Student: The target is a MORN repeat variant protein from Flavobacteriaceae.

Its sequence is: MKFITTIIFTVFVTFFSFSQYSKEYEILTEKLIAADTLNFEEYYKNGEIKEKGTVLTYKIGDYSADYYFGDYFQYFRNGKVKMKAEFDRFGNLLSQKCYLNFGGLCSESTTLEIDSETKDLEELLRVDEKTKVISTDKFYNYSMKLDSMYLKKEGKMIGNKKMGIWKIYSRSGELIDEKQY

The starting minibinder is: MEWTEEDYKKALEEAKKILREDYDISDEYILANITLEPKNEFILEAYVKLEDGEIVYFRVPKQDD

Modelled complex:
Amino acid sequence: MKFITTIIFTVFVTFFSFSQYSKEYEILTEKLIAADTLNFEEYYKNGEIKEKGTVLTYKIGDYSADYYFGDYFQYFRNGKVKMKAEFDRFGNLLSQKCYLNFGGLCSESTTLEIDSETKDLEELLRVDEKTKVISTDKFYNYSMKLDSMYLKKEGKMIGNKKMGIWKIYSRSGELIDEKQY
Amino acid sequence: MEWTEEDYKKALEEAKKILREDYDISDEYILANITLEPKNEFILEAYVKLEDGEIVYFRVPKQDD
């Protein structure tokens, strides 16, 4: 008696979605592989953790560069998180949150788009201005009266410059102004 | 329960340490620009307005000894 073995094919459904990377960026970087990976931790003199993360090393011709990759943390001396960031494999910031020393969230950034301003891979990795990054950023203030953090302003950034409409809020969450950049 | 003068002195020294080490702000600038206000019997609120208009806000616990 022969049993017919039914091979269950798992259909891997790939959805085509818009990447946060431009097509030029993807093509330029698609075959680059890190030569080395290093996990690191750094400490304050009192022994408390100060910083930790992962570094990738790339070698392109005579050029060698180190980039943060994955989750990255900075800490206050009291052990609370000061900053948490996520980097892609080329050191581009994907997300960031910054905190005050009691845990209050004071800013956050989420990357929307990453583009290349060059067709040369070494130049892209060596020169920060050849990577264009668009993000959405939020800034929070502390209110002593309310004893809470509140959203003060939010908008888009291109690199380190504000772009588009920035919304400004009151301590009660009311939109009180808009600025065009 | 209340914050004595000695309690404020100890808290100021801790605030200078926080500002120097976590924010890279000099002791001279701190002494001229810091505000300390009790939040409760255990915590001071501390802030320094920087030259660019940014405010560094943080908390300092009451110091032992």

Tutor: All structures and changes in binding here are computed predictions, not laboratory measurements.

Student: What happens with Glu45Asp/Glu51Ser in the binder?

Tutor: Predicted binding is much stronger, and this variant becomes the best design so far. Glu45, on the binder's second strand, hydrogen-bonds to target Tyr142 and rests against target Met144. The shorter aspartate keeps only the Met144 contact. Loop position 51 has no lasting contact before or after.

Elsewhere, binder Asp22 settles against target Arg77 and hydrogen-bonds to its backbone, binder Tyr23 gains a hydrogen bond to the backbone of target Asn101, and binder Tyr57 loses touch with target Phe102. The binder's first helix may be seated better, but neither mutation can take the credit alone.

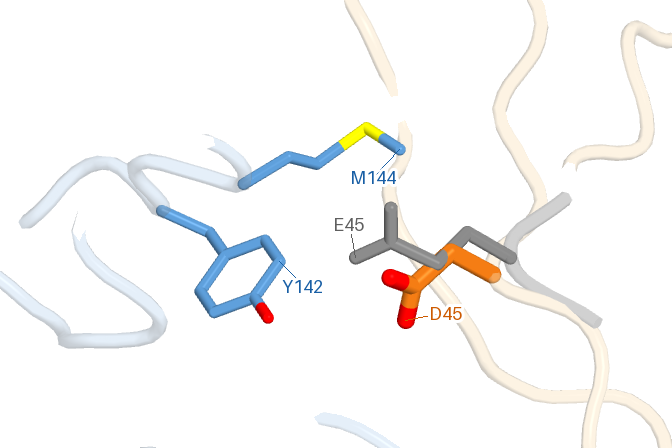
Glu45Asp is shown near target Tyr142 and Met144, with the old side chain gray, the new one orange and target residues blue. Only one of the repeated predictions is pictured each time, with dashes for its possible hydrogen bonds; the text follows the consensus of the predictions, so the two can differ.

Student: Building on that, what does Tyr23Leu/Phe58Ser do?

Tutor: It makes predicted binding much weaker, so both mutations are dropped. Tyr23, on the binder's first helix, lies against target Phe76 and Asn101 and supplies the hydrogen bond just described. Phe58, on its third strand, only grazes target Asn101 and Phe102. The variant cannot be placed reliably on the target, so its contacts are unknown. Losing either aromatic side chain could be responsible.

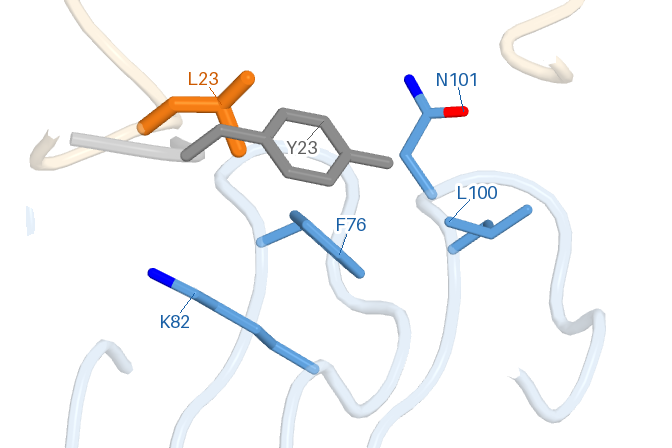
Tyr23Leu is overlaid on the earlier design's pose, near target Phe76, Lys82, Leu100 and Asn101.

Student: And Phe58Leu alone?

Tutor: Predicted binding is again much weaker, and no dependable arrangement of the complex emerges. Leucine is still hydrophobic, but it is smaller and lacks the flat ring. The faint target contacts of binder Phe58 hardly explain so large a loss. Perhaps the ring supports the binder's own fold.

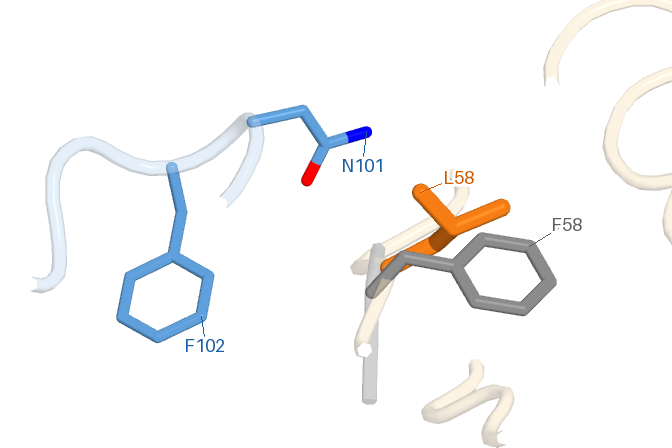
Phe58Leu is shown beside target Asn101 and Phe102.

Student: How about Phe58Arg?

Tutor: This variant is also predicted to bind much more weakly, so phenylalanine stays. Its position on the target is uncertain. Arginine puts a flexible, charged chain where a nonpolar ring brushes target Asn101 and Phe102. Taken with leucine, it suggests that the site needs the ring's shape as well as its hydrophobicity.

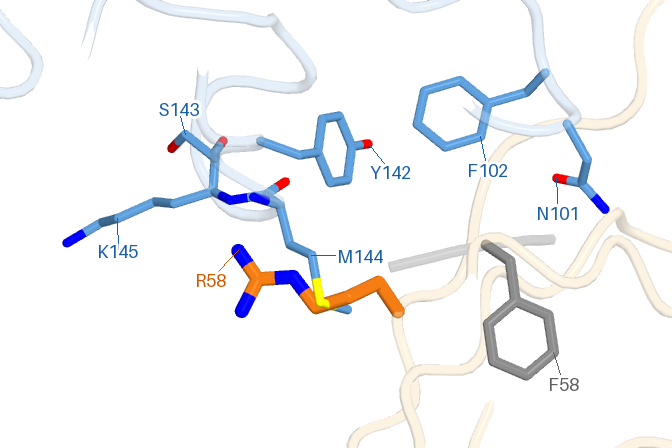
Phe58Arg is laid onto the earlier design's pose, with target residues including Asn101, Phe102, Tyr142 and Met144.

Student: What comes of Ile18Trp, in the first helix?

Tutor: Much weaker predicted binding, and the mutation is discarded. Binder Ile18 makes only glancing contact with target Arg77 and Asn101, and the variant yields no trustworthy complex. The far bulkier tryptophan may crowd the helix or its neighbors, though the contacts do not establish that.

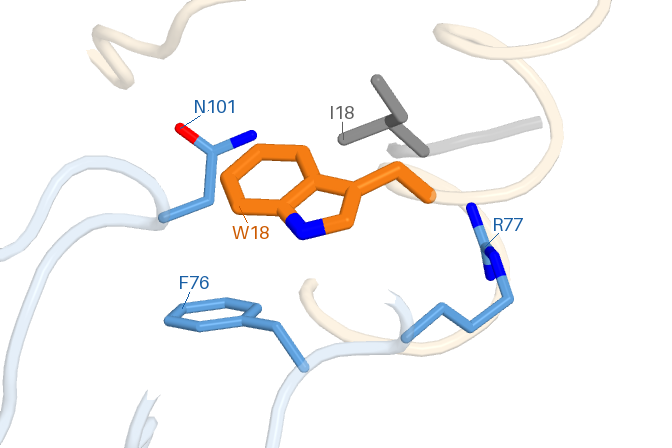
Ile18Trp is shown with target Phe76, Arg77 and Asn101.

Student: What about Asp24Ala, in the loop after that helix?

Tutor: Predicted binding weakens sharply, leaving the best design so far unchanged. Binder Asp24 forms a salt bridge with target Lys82. Alanine has no charge to offer the lysine, and the variant has no convincing placement. A negative charge here seems to matter.

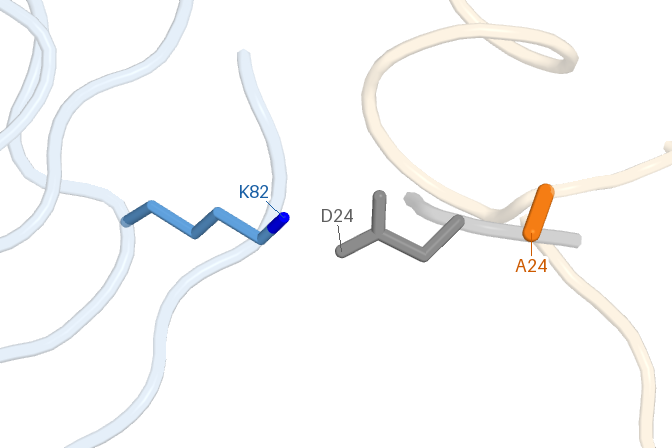
Asp24Ala is shown near target Lys82.

Student: And Asp24Glu at the same position?

Tutor: Predicted binding is stronger, and Glu24 is carried forward. Glutamate keeps the negative charge on a side chain one carbon longer. Yet in this model it has no persistent target contact, whereas aspartate pairs with target Lys82, so the contacts do not explain the gain. A looser attraction to the lysine may remain.

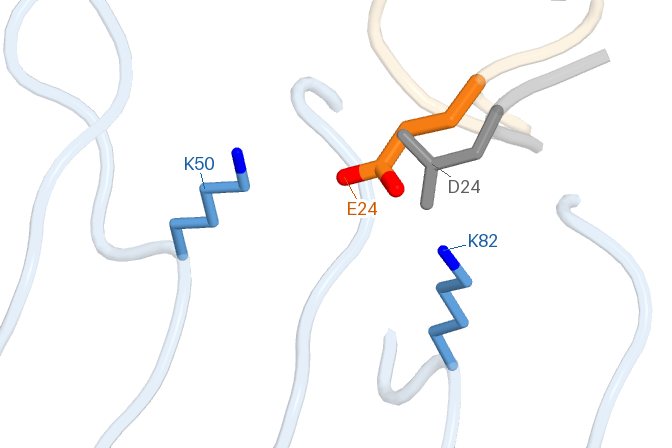
Asp24Glu is shown with target Lys50 and Lys82.

Student: How does Asp22Ile/Glu24Leu fare?

Tutor: Its predicted binding is far weaker, and neither mutation is kept. Binder Asp22 is heavily engaged with the target. It hydrogen-bonds to Tyr44, nestles against Phe76 and Arg77, and holds Arg77 through both a salt bridge and a hydrogen bond to that residue's backbone. Its own backbone bonds to Lys82.

The variant, which cannot be positioned with confidence, replaces two acids with hydrophobic side chains near a positively charged patch. That is a plausible cause, although the two effects cannot be separated.

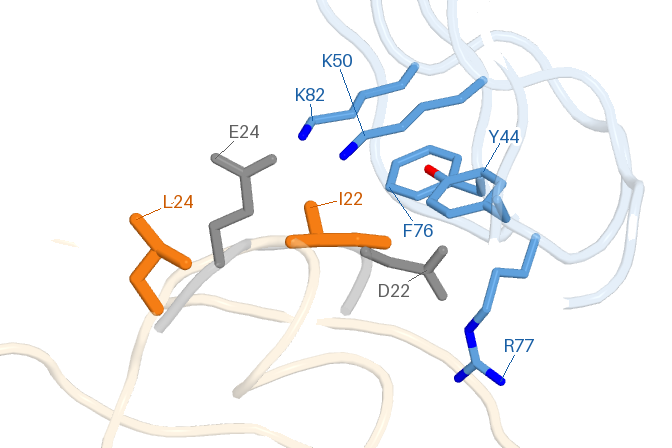
Asp22Ile/Glu24Leu is superimposed on the earlier design's pose, near target Tyr44, Lys50, Phe76, Arg77 and Lys82.

Student: What is the result of Ile18Leu/Tyr23Phe?

Tutor: Binding is predicted to be much weaker, so the pair is set aside. There is no reliable complex to inspect. Phenylalanine keeps the ring that meets target Phe76 and Asn101 but lacks the hydroxyl, the likely partner for the backbone of Asn101. Leucine changes the branching at binder position 18, on the fringe of the interface. The missing hydroxyl is a tempting explanation, but it is not tested alone.

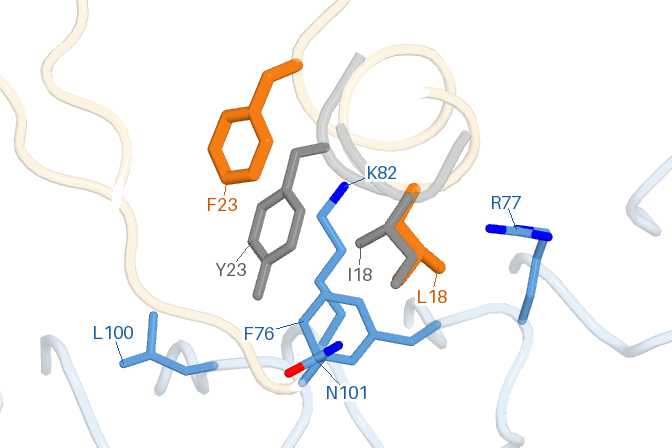
Ile18Leu/Tyr23Phe is overlaid on the earlier design's pose, with target Phe76, Arg77, Lys82, Leu100 and Asn101.

Student: What does Tyr57Trp do on the third strand?

Tutor: It greatly weakens predicted binding, and tyrosine is retained. Binder Tyr57 sits against target Tyr142 and Met144, an aromatic ring and a flexible nonpolar chain that both suit an aromatic partner. Tryptophan's double ring may be too large for the space, or the tyrosine hydroxyl may be missed. The variant's placement is too uncertain to tell.

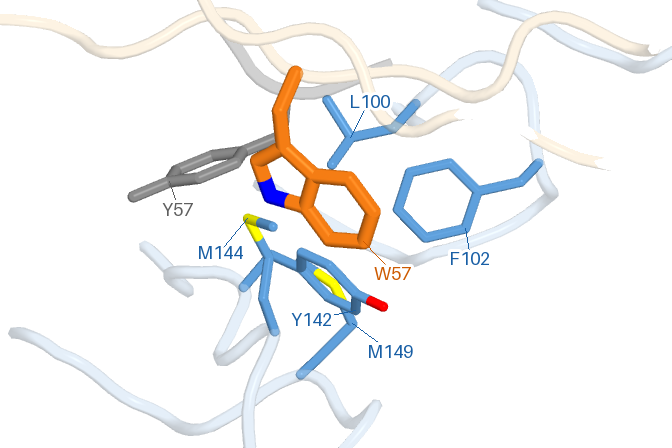
Tyr57Trp is laid onto the earlier design's pose, among target Leu100, Phe102, Tyr142, Met144 and Met149.

Student: And Ala46Gly, on the second strand?

Tutor: Predicted binding is stronger, making this the best design so far. Neither alanine nor glycine has a steady contact with the target, so there is no direct explanation. Removing the methyl group might let the strand adjust between binder Asp45 and Tyr47, both of which touch target Met144.

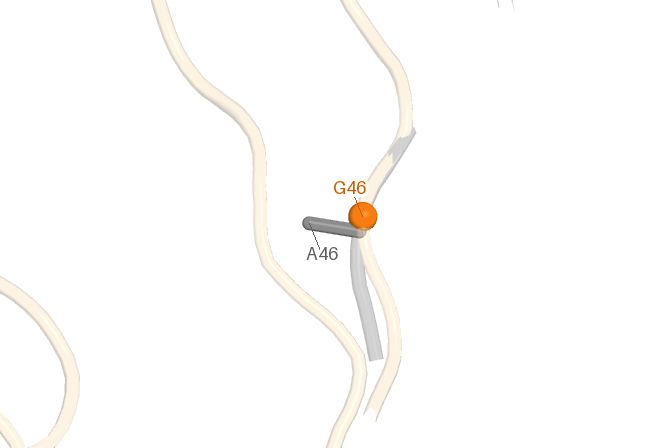
Ala46Gly is shown with no target residue close enough to draw.

Student: What about Asn40Asp, on the first strand?

Tutor: Predicted binding is essentially unchanged, and Asn40 stays. Neither side chain consistently engages the target. The added negative charge presumably does little because it has no partner there.

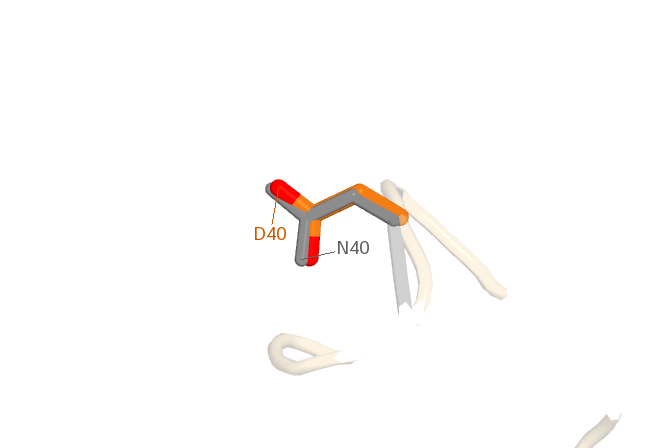
Asn40Asp is shown without target residues, as none is near enough.

Student: How does Glu24Gln turn out?

Tutor: Much weaker in predicted binding, so glutamate remains. In the best design so far, which now includes Gly46, binder Glu24 does form a salt bridge with target Lys82. Glutamine is similar in size but neutral, and makes a hydrogen bond to the lysine instead. Binder Tyr23 also loses its contact with target Leu100. Together with the alanine and aspartate results, this points to charge as the valuable feature at position 24.

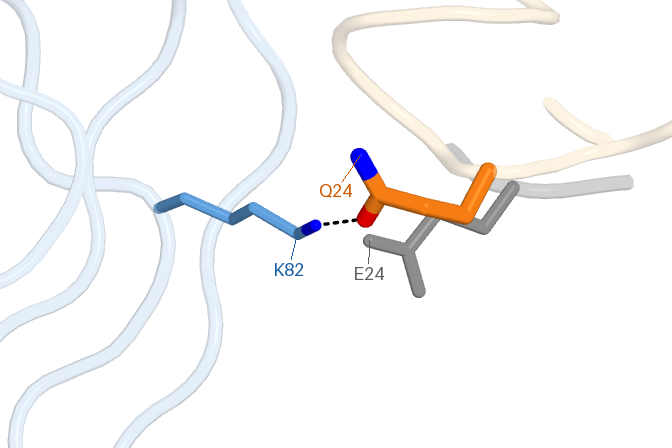
Glu24Gln is shown beside target Lys82.

Student: What happens with Leu36Phe/Asp65Glu?

Tutor: The prediction is for much weaker binding, and both mutations are left behind. Position 36 is on the binder's first strand and position 65 is at its tail, and neither holds a target contact before or after.

The differences appear elsewhere. Binder Glu14 loses a salt bridge with target Arg77. Binder Asp22 no longer lies against that arginine or bonds to its backbone, although it gains a salt bridge with target Lys82. One or both mutations may shift the helix indirectly, loosening its hold on Arg77.

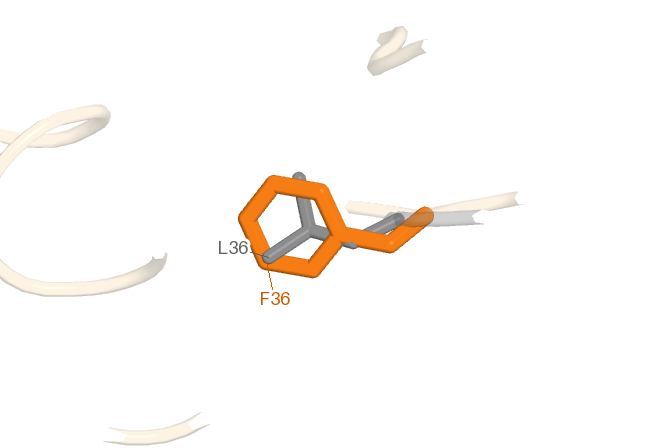
Leu36Phe is shown with no target residue within drawing distance.

Student: And Phe58Leu/Arg59Ile?

Tutor: Predicted binding is far weaker, and the variant is not adopted. Arg59, on the binder's third strand, forms a salt bridge with target Asp147, hydrogen-bonds to target Tyr142 and lies along target Phe102, while its backbone bonds to target Asn101. Isoleucine can supply neither polar side-chain interaction, and no credible complex results. However, Phe58Leu is already very damaging alone, so the cost of losing the arginine is unknown.

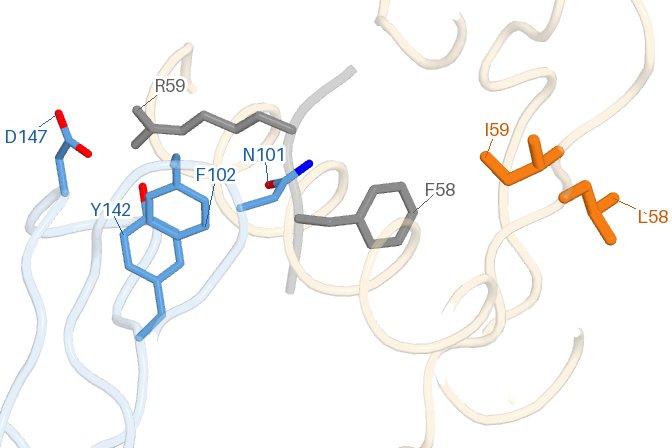
Phe58Leu/Arg59Ile is superimposed on the earlier design's pose, near target Asn101, Phe102, Tyr142 and Asp147.

Student: Which design is best overall?

Tutor: The one carrying Asp24Glu/Glu45Asp/Ala46Gly/Glu51Ser. Its predicted binding is much stronger than that of the starting design, and its interface is modelled with confidence.

Its sequence is: MEWTEEDYKKALEEAKKILREDYEISDEYILANITLEPKNEFILDGYVKLSDGEIVYFRVPKQDD

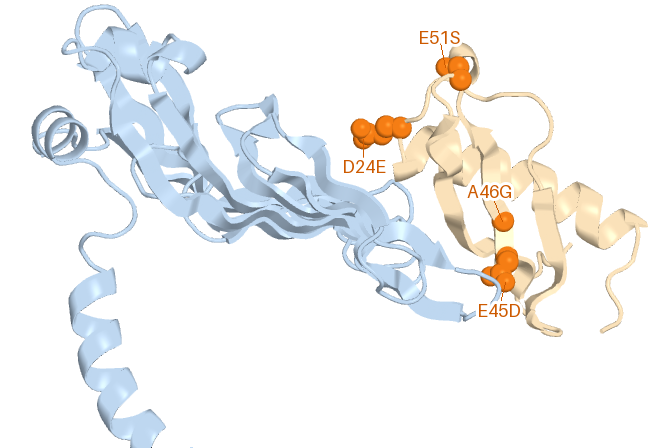
The whole final complex is shown with the target pale blue, the binder pale orange and the side chains that differ from the start as orange spheres.

Student: So what does this target want from a binder?

Tutor: The predictions favor engaging two patches. At the first, binder acids meet target bases: Glu14 and Asp22 pair with Arg77, and Glu24 pairs with Lys82. Position 24 gives the clearest evidence, with glutamate preferred to aspartate and neutral replacements faring badly. Beside these acids, binder Tyr23 offers a ring to target Phe76, Leu100 and Asn101, plus a hydrogen bond to the backbone of Asn101.

At the second patch, binder Glu37, Asp45, Tyr47 and Tyr57 gather around target Met144. Binder Tyr57 and Arg59 engage target Tyr142, and the positive charges of binder Lys39 and Arg59 meet target Asp147. Most of these roles rest on modelled contacts rather than single mutations.

The predictions also favor glycine at binder position 46, and Asp45 together with Ser51. They disfavor removing the acids near target Arg77 and Lys82, putting tryptophan at binder position 18 or 57, and replacing binder Phe58, which seems to matter despite how little it touches the target.